The starting design is a nanobody that meets its target, a bacterial HTH arsR-type domain-containing protein, with all three of its CDR loops. The structures and effects described here come from a predictive model and may differ from real binding.

Target sequence: MIKSTAQQFPLSESQIALIARALADSRRFRILIQIGDSEQALPCAEVLKVHPVSAATVSHHTKELERAGLIATLREGKYASFMIQREVLHAYARQLMQI

Starting binder sequence: QLQLVESGGGLVQPGGSLRLSCEASGFTFRAYAMAWYRQAPGKQRELVAFIRWDGETDYADSVKGRFTISRDNAKNTVYLQMNSLRPEDTAIYYCAKSFYIGGEYEVDYWGKGTPVTVSS

Modelled complex:
């Protein structure tokens, strides 16, 4: 339990909606799960190995996840890697549990 | 438990230098943007410097060329190197954790602040 993190800056309705829309696509959700299971920044190549979709489709899904605040993207030249922003996801879940 | 602990503030003469540190714990530091804000007495809190998870930075116009923000992800620490200090830089300096959502950065946690006084 974290004493000082109990909604010091809660998510707004519009932020909740952004997250909900990003989570609604089953492929994108499975990509988020893969990113969250990785202890290190997950290279885009690893996403392509698991999901039978084009690089352009992965790029679209990861941009939607990033826009929703669920992941951060690290770029090294032409290569991208992804890290989950788990604390954002947890804030979303906590607010849902209060309904 | 999420914590942001600032240090390195103090009293310095005009033209002097200080280096602020902010040690973070309780969250995945390397995944978030970090920032320094400052608040002078009777003034609104203002952004000073900002650094993304990938090292990209931005600065308030009033400090460009004098202040440098940096981060060390291995130490979960963000720094503010303040050179050529002026009396108008006097303020309480706050470390802030930010996340990117909807095309904007939002502060979701503030440190307690470290005071900086620039006077002769």
């Amino acid at each position: 339990m974290i004493k000082s993190t109990a909604q010091q800056f809660p998510l707004s309705e519009s932020q909740i909606a952004l997250i909900a829309r990003a989570l609604a696509d089953s492929r994108r959700f499975r990509i988020l799960i893969q990113i969250g299971d990785s202890e290190q920044a997950l290279p885009c190549a690893e996403v392509l190995k698991v999901h039978p979709v084009s690089a352009a489709t992965v790029s679209h899904h990861t941009k939607e996840l990033e826009r929703a605040g669920l992941i951060a993207t690290l770029r090294e030249g032409k290569y991208a890697s992804f890290m989950i922003q788990r604390e954002v996801l947890h804030a979303y879940a906590r607010q849902l549990m209060q309904i | 438990q999420l914590q942001l602990v600032e240090s390195g503030g103090g009293l310095v003469q005009p033209g002097g230098s200080l280096r602020l540190s902010c040690e973070a714990s309780g969250f995945t530091f390397r995944a978030y943007a970090m920032a320094w804000y400052r608040q002078a007495p009777g003034k609104q809190r203002e952004l000073v410097a900002f650094i993304r998870w990938d090292g990209e930075t931005d600065y308030a116009d009033s400090v460009k060329g004098r202040f440098t923000i940096s981060r060390d992800n291995a130490k979960n620490t963000v720094y503010l190197q303040m050179n050529s200090l002026r009396p108008e830089d006097t303020a309480i300096y706050y470390c802030a954790k930010s996340f990117y959502i909807g095309g904007e950065y939002e502060v979701d946690y503030w440190g307690k602040g470290t005071p900086v006084t620039v006077s002769s």

Numbering runs sequentially along each chain, with no antibody scheme. In the binder's CDR1, Phe27, Thr28 and Tyr32 gather around target Glu87, while Arg30 reaches target Glu39 and Met83. In CDR2, Trp53 lies against a target strand at Ala72 and Thr73. In CDR3, Phe99 and Ile101 cover a largely nonpolar surface, Gly102 forms a backbone hydrogen bond with target Arg67, and the binder's Asp108 and Tyr109 rest on target Phe9 and Gln8.

Q: Binder Arg30 hydrogen-bonds to the backbone of target Glu39 and leans on Met83. Does Arg30Asn weaken or strengthen the binder's grip?

A: It weakens the predicted grip, and the starting design remains the reference, the best design so far. The variant cannot be placed reliably on the target. Asparagine is probably too short to span the distance that arginine covers.

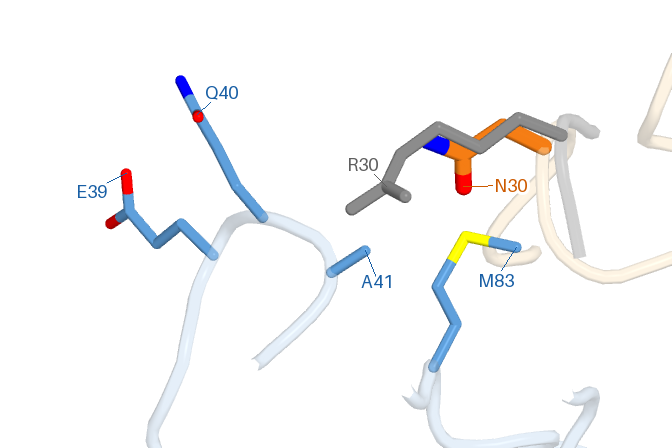
Arg30Asn, with the old side chain in gray, the new one in orange, and target Glu39, Gln40, Ala41 and Met83 in blue. Here and below, any dashes link polar atoms that lie close in one sampled model; the text counts only contacts that most of the models share.

Q: Binder Ala31 only grazes target Ala72, Met83, Ile84 and Gln85. Were the binder to carry Ala31Leu, how would it fare?

A: Likely on par with the reference, so the change is not kept. Leucine settles against target Leu74 and Met83, and the pose shifts. Binder Arg52 and Lys97 gain salt bridges to target Glu66 and Glu87, while binder Phe27, Thr28 and Arg30 lose contacts. The gains and losses appear to cancel.

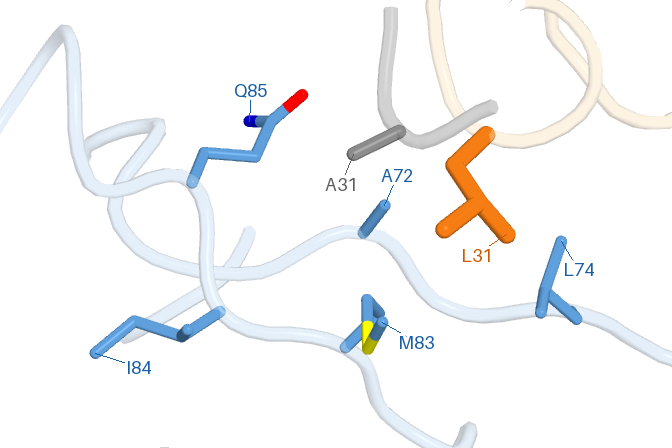
Ala31Leu beside target Ala72, Leu74, Met83, Ile84 and Gln85.

Q: Binder Ala31 makes only light contact, while Phe99 rests on target Leu11 and Val88. Should Ala31Gly + Phe99Leu be avoided?

A: Yes, predicted binding drops sharply, and no dependable pose emerges. Glycine may loosen CDR1 and leucine may cover less surface, but this round cannot separate the two changes.

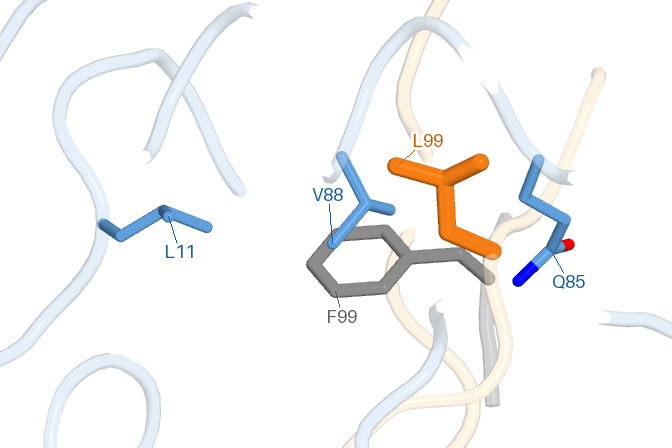
The Phe99Leu change of the pair, with target Leu11, Gln85 and Val88.

Q: Binder Tyr32 lies against target Gln85 and Glu87 and hydrogen-bonds to the latter. What does Tyr32His do to the interaction?

A: It is predicted to loosen it greatly, leaving the binder's placement uncertain. Histidine can also donate a hydrogen bond, but it probably cannot reach as far as the tyrosine hydroxyl.

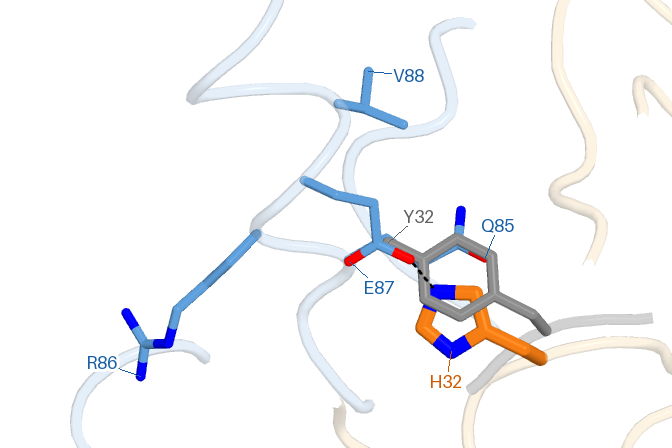
Tyr32His next to target Gln85, Arg86, Glu87 and Val88.

Q: Binder Trp53 touches target Ala72 and hydrogen-bonds to the backbone of Thr73. Is there any binding benefit from Trp53Val?

A: Yes, a predicted benefit, and this variant becomes the reference. Valine gives up the hydrogen bond but contacts both Ala72 and Leu74 on the target. A compact aliphatic side chain seems to fit this nonpolar stretch of strand better than a bulky indole.

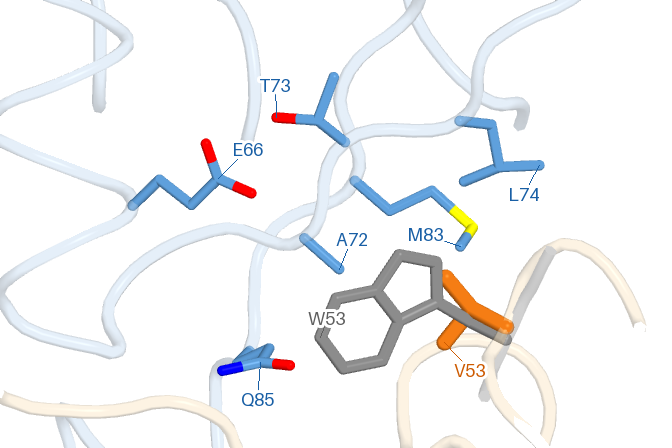
Trp53Val among target Glu66, Ala72, Thr73, Leu74, Met83 and Gln85.

Q: Binder Glu106, in CDR3, just brushes target Gln15. Does Glu106Asp weaken or strengthen the grip?

A: It weakens the computed grip severely, and no reliable pose is found. So faint a contact does not explain the loss. The charge is unchanged, which points toward side-chain length or an effect on the loop's shape.

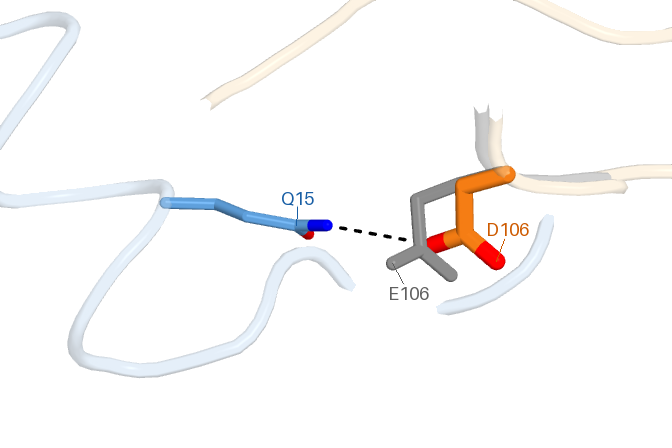
Glu106Asp near target Gln15.

Q: Binder Phe27 sits against target Glu87. With Phe27His, how would the binder compare with the reference?

A: Likely far worse, with no trustworthy placement on the target. Histidine keeps a flat ring but is smaller and more polar, so it may support CDR1 less well where the loop meets the target.

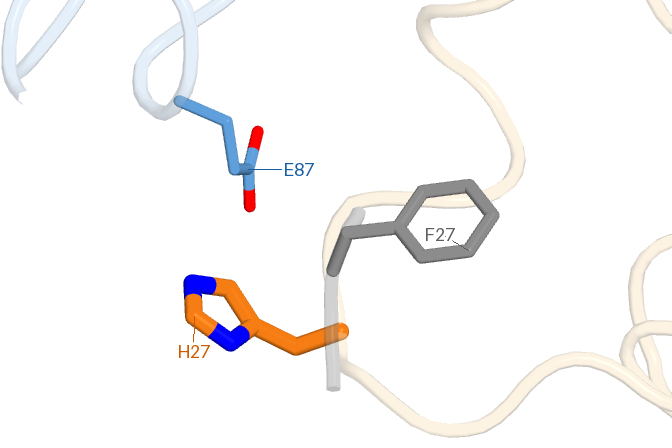
Phe27His laid onto the earlier design's pose, with target Glu87.

Q: In the current reference, binder Phe99 rests on target Val88. Should Phe99Leu on its own be avoided?

A: Not necessarily; it is predicted to be neutral, and the reference stands. Leucine still reaches target Val88, so the ring seems dispensable. Binder Glu106 gains a hydrogen bond to target Gln15, while binder Tyr32 loses one to the backbone of target Glu87 and binder Ile101 leaves target Ile19. This casts suspicion on Ala31Gly in the earlier pair, although that binder still carried Trp53.

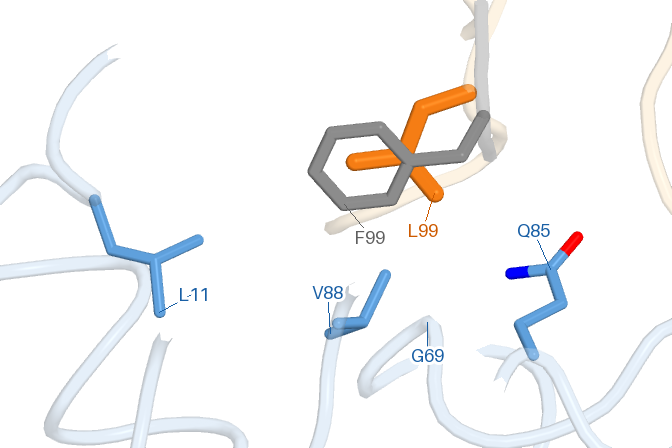
Phe99Leu with target Leu11, Gly69, Gln85 and Val88.

Q: Return to binder Phe27 and its contact with target Glu87. What does Phe27Leu do to the interaction?

A: It loosens the modelled interaction drastically, and the pose becomes uncertain. Since neither a polar ring nor an aliphatic side chain substitutes, the position probably needs phenylalanine's combination of size, flatness and hydrophobicity.

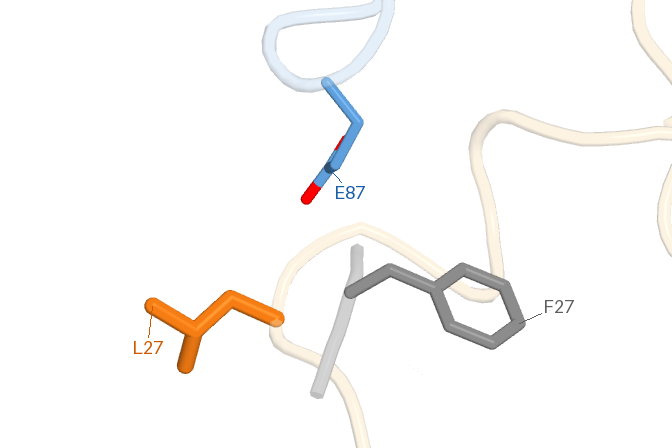
Phe27Leu laid onto the earlier design's pose, beside target Glu87.

Q: Binder Val53 contacts target Ala72 and Leu74. Is there any binding benefit from Val53Ile?

A: No benefit and no harm are predicted, so valine stays. Isoleucine touches the same residues, and binder Tyr109 picks up target Ala6. The site apparently has room for the extra carbon without rewarding it.

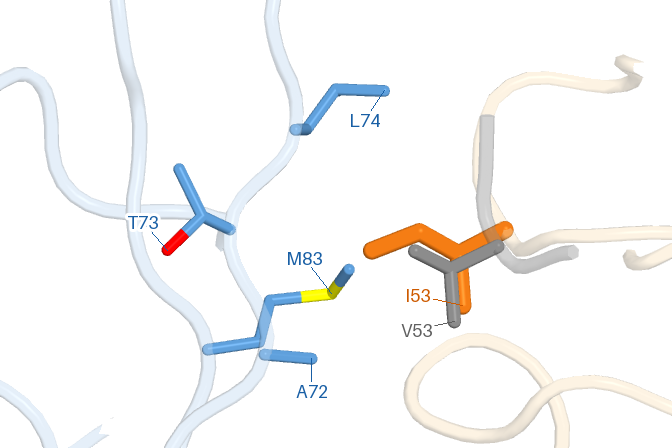
Val53Ile against target Ala72, Thr73, Leu74 and Met83.

Q: Binder Ala31 now nestles against target Met83. Does Ala31Asp weaken or strengthen the grip?

A: It weakens the expected grip greatly, and no convincing pose remains. Leucine is tolerated here in an earlier round, so bulk is an unlikely cause. More plausibly, a carboxylate pays heavily for shedding water beside a nonpolar methionine.

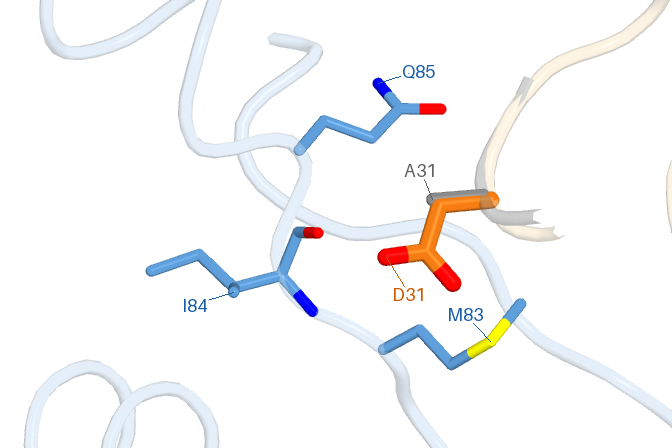
Ala31Asp laid onto the earlier design's pose, with target Met83, Ile84 and Gln85.

Q: Binder Phe99 touches target Val88, and binder Glu106 hardly reaches target Gln15. Were the binder to carry Phe99Tyr + Glu106Leu, how would it fare?

A: Likely better than the reference, and both changes are carried forward. Tyr99 contacts target Phe9, Gln85 and Val88, while Leu106 lies along target Gln7, Gln8 and Phe9. The pose shifts: binder Lys97 forms a salt bridge with target Glu87, and the backbone of binder Ala31 hydrogen-bonds to target Gln85. Binder Phe27 and Thr28 leave Glu87, with Thr28 replacing Arg30 against target Met83. Better coverage around target Phe9 may explain the gain, though this round alone credits neither change.

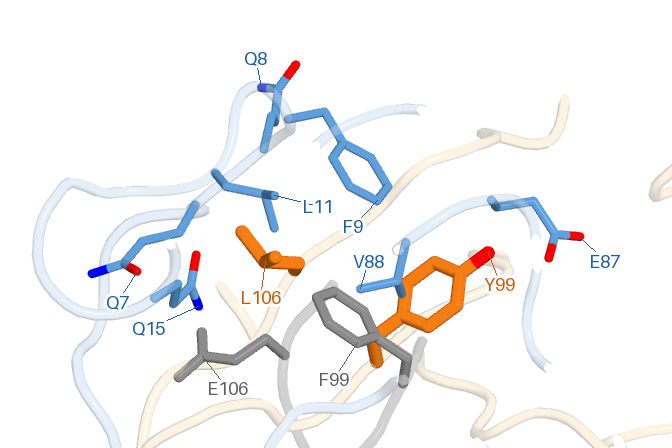
Phe99Tyr + Glu106Leu with target Gln7, Gln8, Phe9, Leu11, Gln15, Glu87 and Val88.

Q: Binder Tyr99 spans target Phe9, Gln85 and Val88. Should Tyr99Leu be avoided?

A: Not necessarily; predicted binding is about the same, and tyrosine stays. Leucine holds on to target Phe9 and Val88, while binder Ile101 and Trp110 lose touch with target Gly69 and Gln8. Nonpolar contact seems sufficient at position 99, which suggests that Leu106 supplies much of the preceding gain.

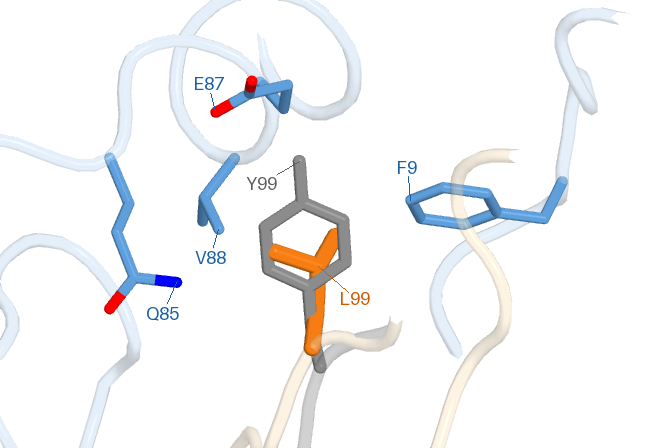
Tyr99Leu beside target Phe9, Gln85, Glu87 and Val88.

Q: Binder Leu106 lies along target Gln7, Gln8 and Phe9. What does Leu106Val do to the interaction?

A: It is predicted to loosen it severely, with no dependable pose. Valine is hydrophobic too, but it is shorter and branches next to the backbone. Together with the aspartate result, this suggests that position 106 needs reach, whether to meet the target or to maintain the loop's shape.

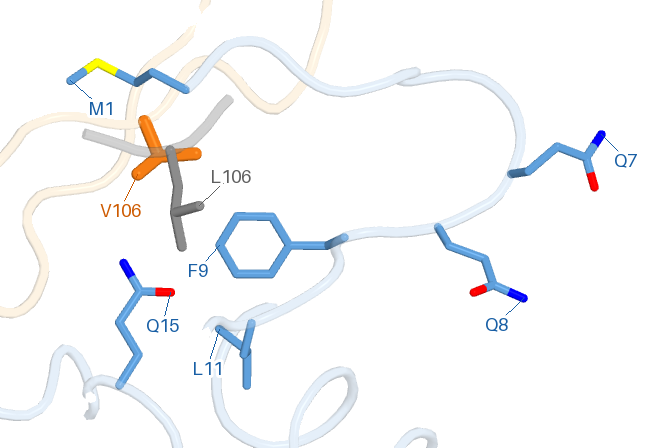
Leu106Val with target Met1, Gln7, Gln8, Phe9, Leu11 and Gln15.

Q: Binder Val107 shares a backbone-to-backbone hydrogen bond with target Gln7. Is there any binding benefit from Val107Glu?

A: Yes, a predicted benefit, and the variant becomes the reference. The contacts do not explain it: glutamate only skims target Phe9, the hydrogen bond is gone, and binder Ile101 and Trp110 lose target Gly69 and Gln8. Perhaps a charged side chain simply suits a position that may face water.

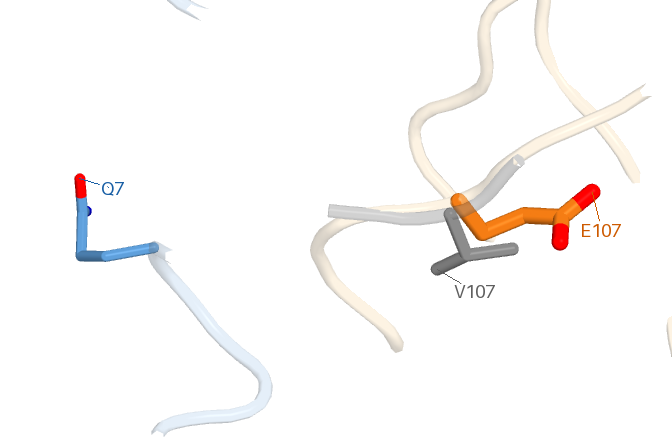
Val107Glu near target Gln7.

Q: Binder Tyr109 rests on target Ala6. Does Tyr109Gln weaken or strengthen the grip?

A: It weakens the predicted grip by a wide margin. Glutamine finds no lasting contact with the target. The broad tyrosine ring probably holds the target's N-terminal loop in a way that a flexible polar chain cannot.

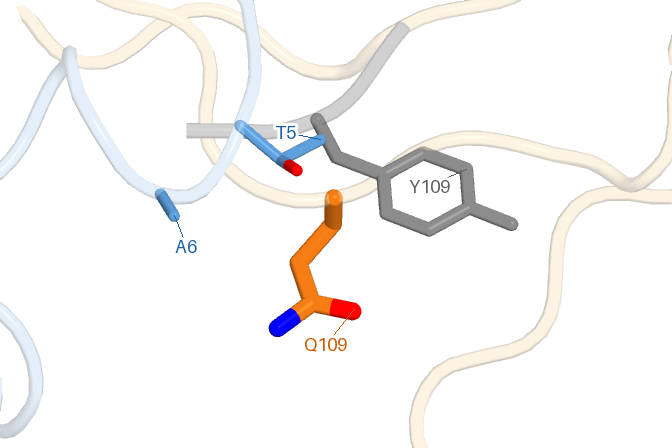
Tyr109Gln beside target Thr5 and Ala6.

Q: Binder Tyr32 contacts target Gln85 and hydrogen-bonds to Glu87, while binder Tyr99 touches both of these as well as target Phe9 and Val88. How would a binder carrying Tyr32His + Tyr99Asn fare?

A: Likely far worse than the reference, and it cannot be placed with confidence. Tyr32His is damaging alone in an earlier round and could account for the loss, so the effect of asparagine remains unknown.

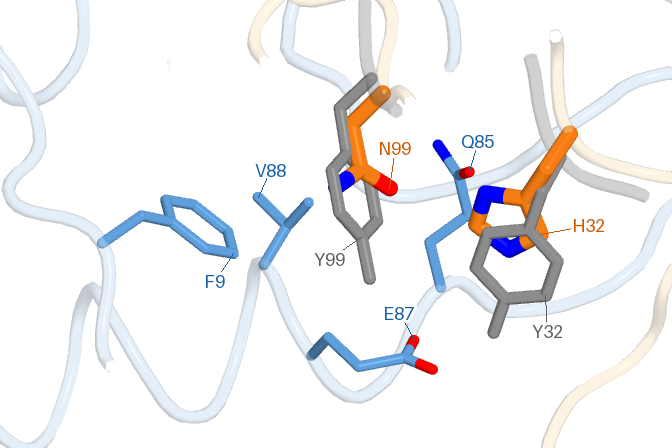
Tyr32His + Tyr99Asn with target Phe9, Gln85, Glu87 and Val88.

Q: Consider binder Tyr32 again, set against target Gln85 and hydrogen-bonded to Glu87. Should Tyr32Val be avoided?

A: Yes, computed binding falls steeply. Valine makes no consistent target contact. Binder Ala31 and Ile101 also lose their backbone hydrogen bonds to target Gln85 and Gln15, although binder Leu106 gains target Leu11. Like histidine, valine presumably lacks the reach of tyrosine's ring and hydroxyl.

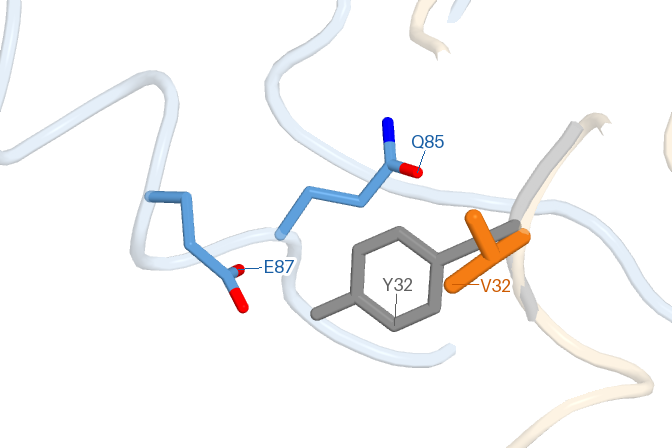
Tyr32Val next to target Gln85 and Glu87.

Q: Binder Ile101 fits against target Gln15, Ala68 and Val88, with a backbone hydrogen bond to Gln15. Binder Asp108 touches target Phe9 and sits near the like charge of target Glu87. What does Ile101Tyr + Asp108Asn do to the interaction?

A: It is expected to loosen it greatly, and no reliable pose results. Tyrosine may be too large for the space between the target's helices, or aspartate may help shape CDR3 despite the nearby charge. Neither change is tested alone, so the cause stays open.

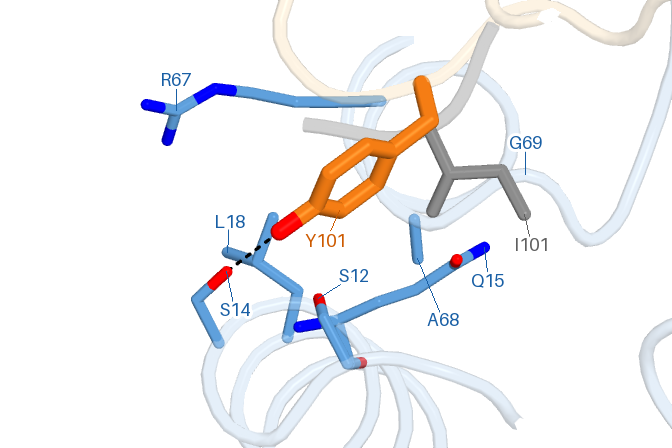
The Ile101Tyr change of the pair, with target Ser12, Ser14, Gln15, Leu18, Arg67, Ala68 and Gly69.

The best design of the series carries Trp53Val + Phe99Tyr + Glu106Leu + Val107Glu. It is predicted to bind far better than the starting design, and its interface is modelled with moderate confidence.

Final binder sequence: QLQLVESGGGLVQPGGSLRLSCEASGFTFRAYAMAWYRQAPGKQRELVAFIRVDGETDYADSVKGRFTISRDNAKNTVYLQMNSLRPEDTAIYYCAKSYYIGGEYLEDYWGKGTPVTVSS

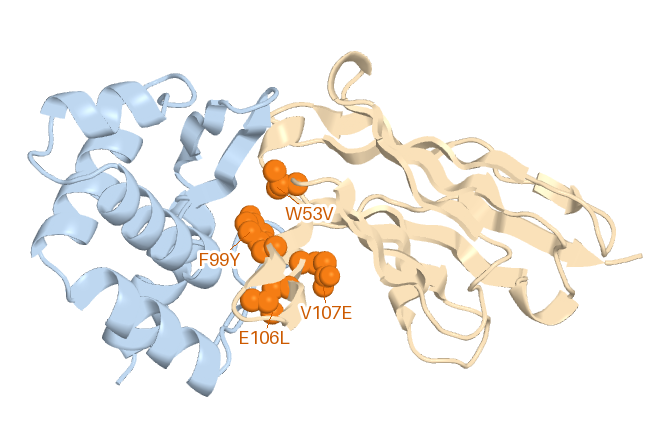
The whole final complex, with the target in pale blue, the binder in pale orange, and the side chains that differ from the start as orange spheres.

The predictions favor a binder that holds two neighboring parts of this target. The first is the patch of Gln85, Glu87 and Val88. There the binder does best with tyrosine at 32, hydrogen-bonded to Glu87 and accompanied by a salt bridge from Lys97 and a backbone hydrogen bond from Ala31. Position 99 accepts phenylalanine, tyrosine or leucine, each offering nonpolar surface to target Val88. The second part is the target's N-terminal loop around Ala6 and Phe9, where the favored binder residues are leucine at 106 and tyrosine at 109, with glutamate at 107 helping for unclear reasons. Nearby, binder Ile101 and Gly102 engage the target's helices, and binder Glu104 hydrogen-bonds to target Ser12 and Gln15, though none is tested alone.

Elsewhere in the binder, the predictions favor valine or isoleucine at 53 and phenylalanine at 27, although neither position is among the final design's main contacts, along with a long arginine at 30 and a nonpolar side chain at 31. They argue against a negative charge beside target Met83, shorter side chains at binder positions 30, 32 and 106, and glutamine in place of the ring at 109. Even conservative swaps call for care at 106, where keeping the charge or the hydrophobicity while losing a single carbon carries a large predicted cost.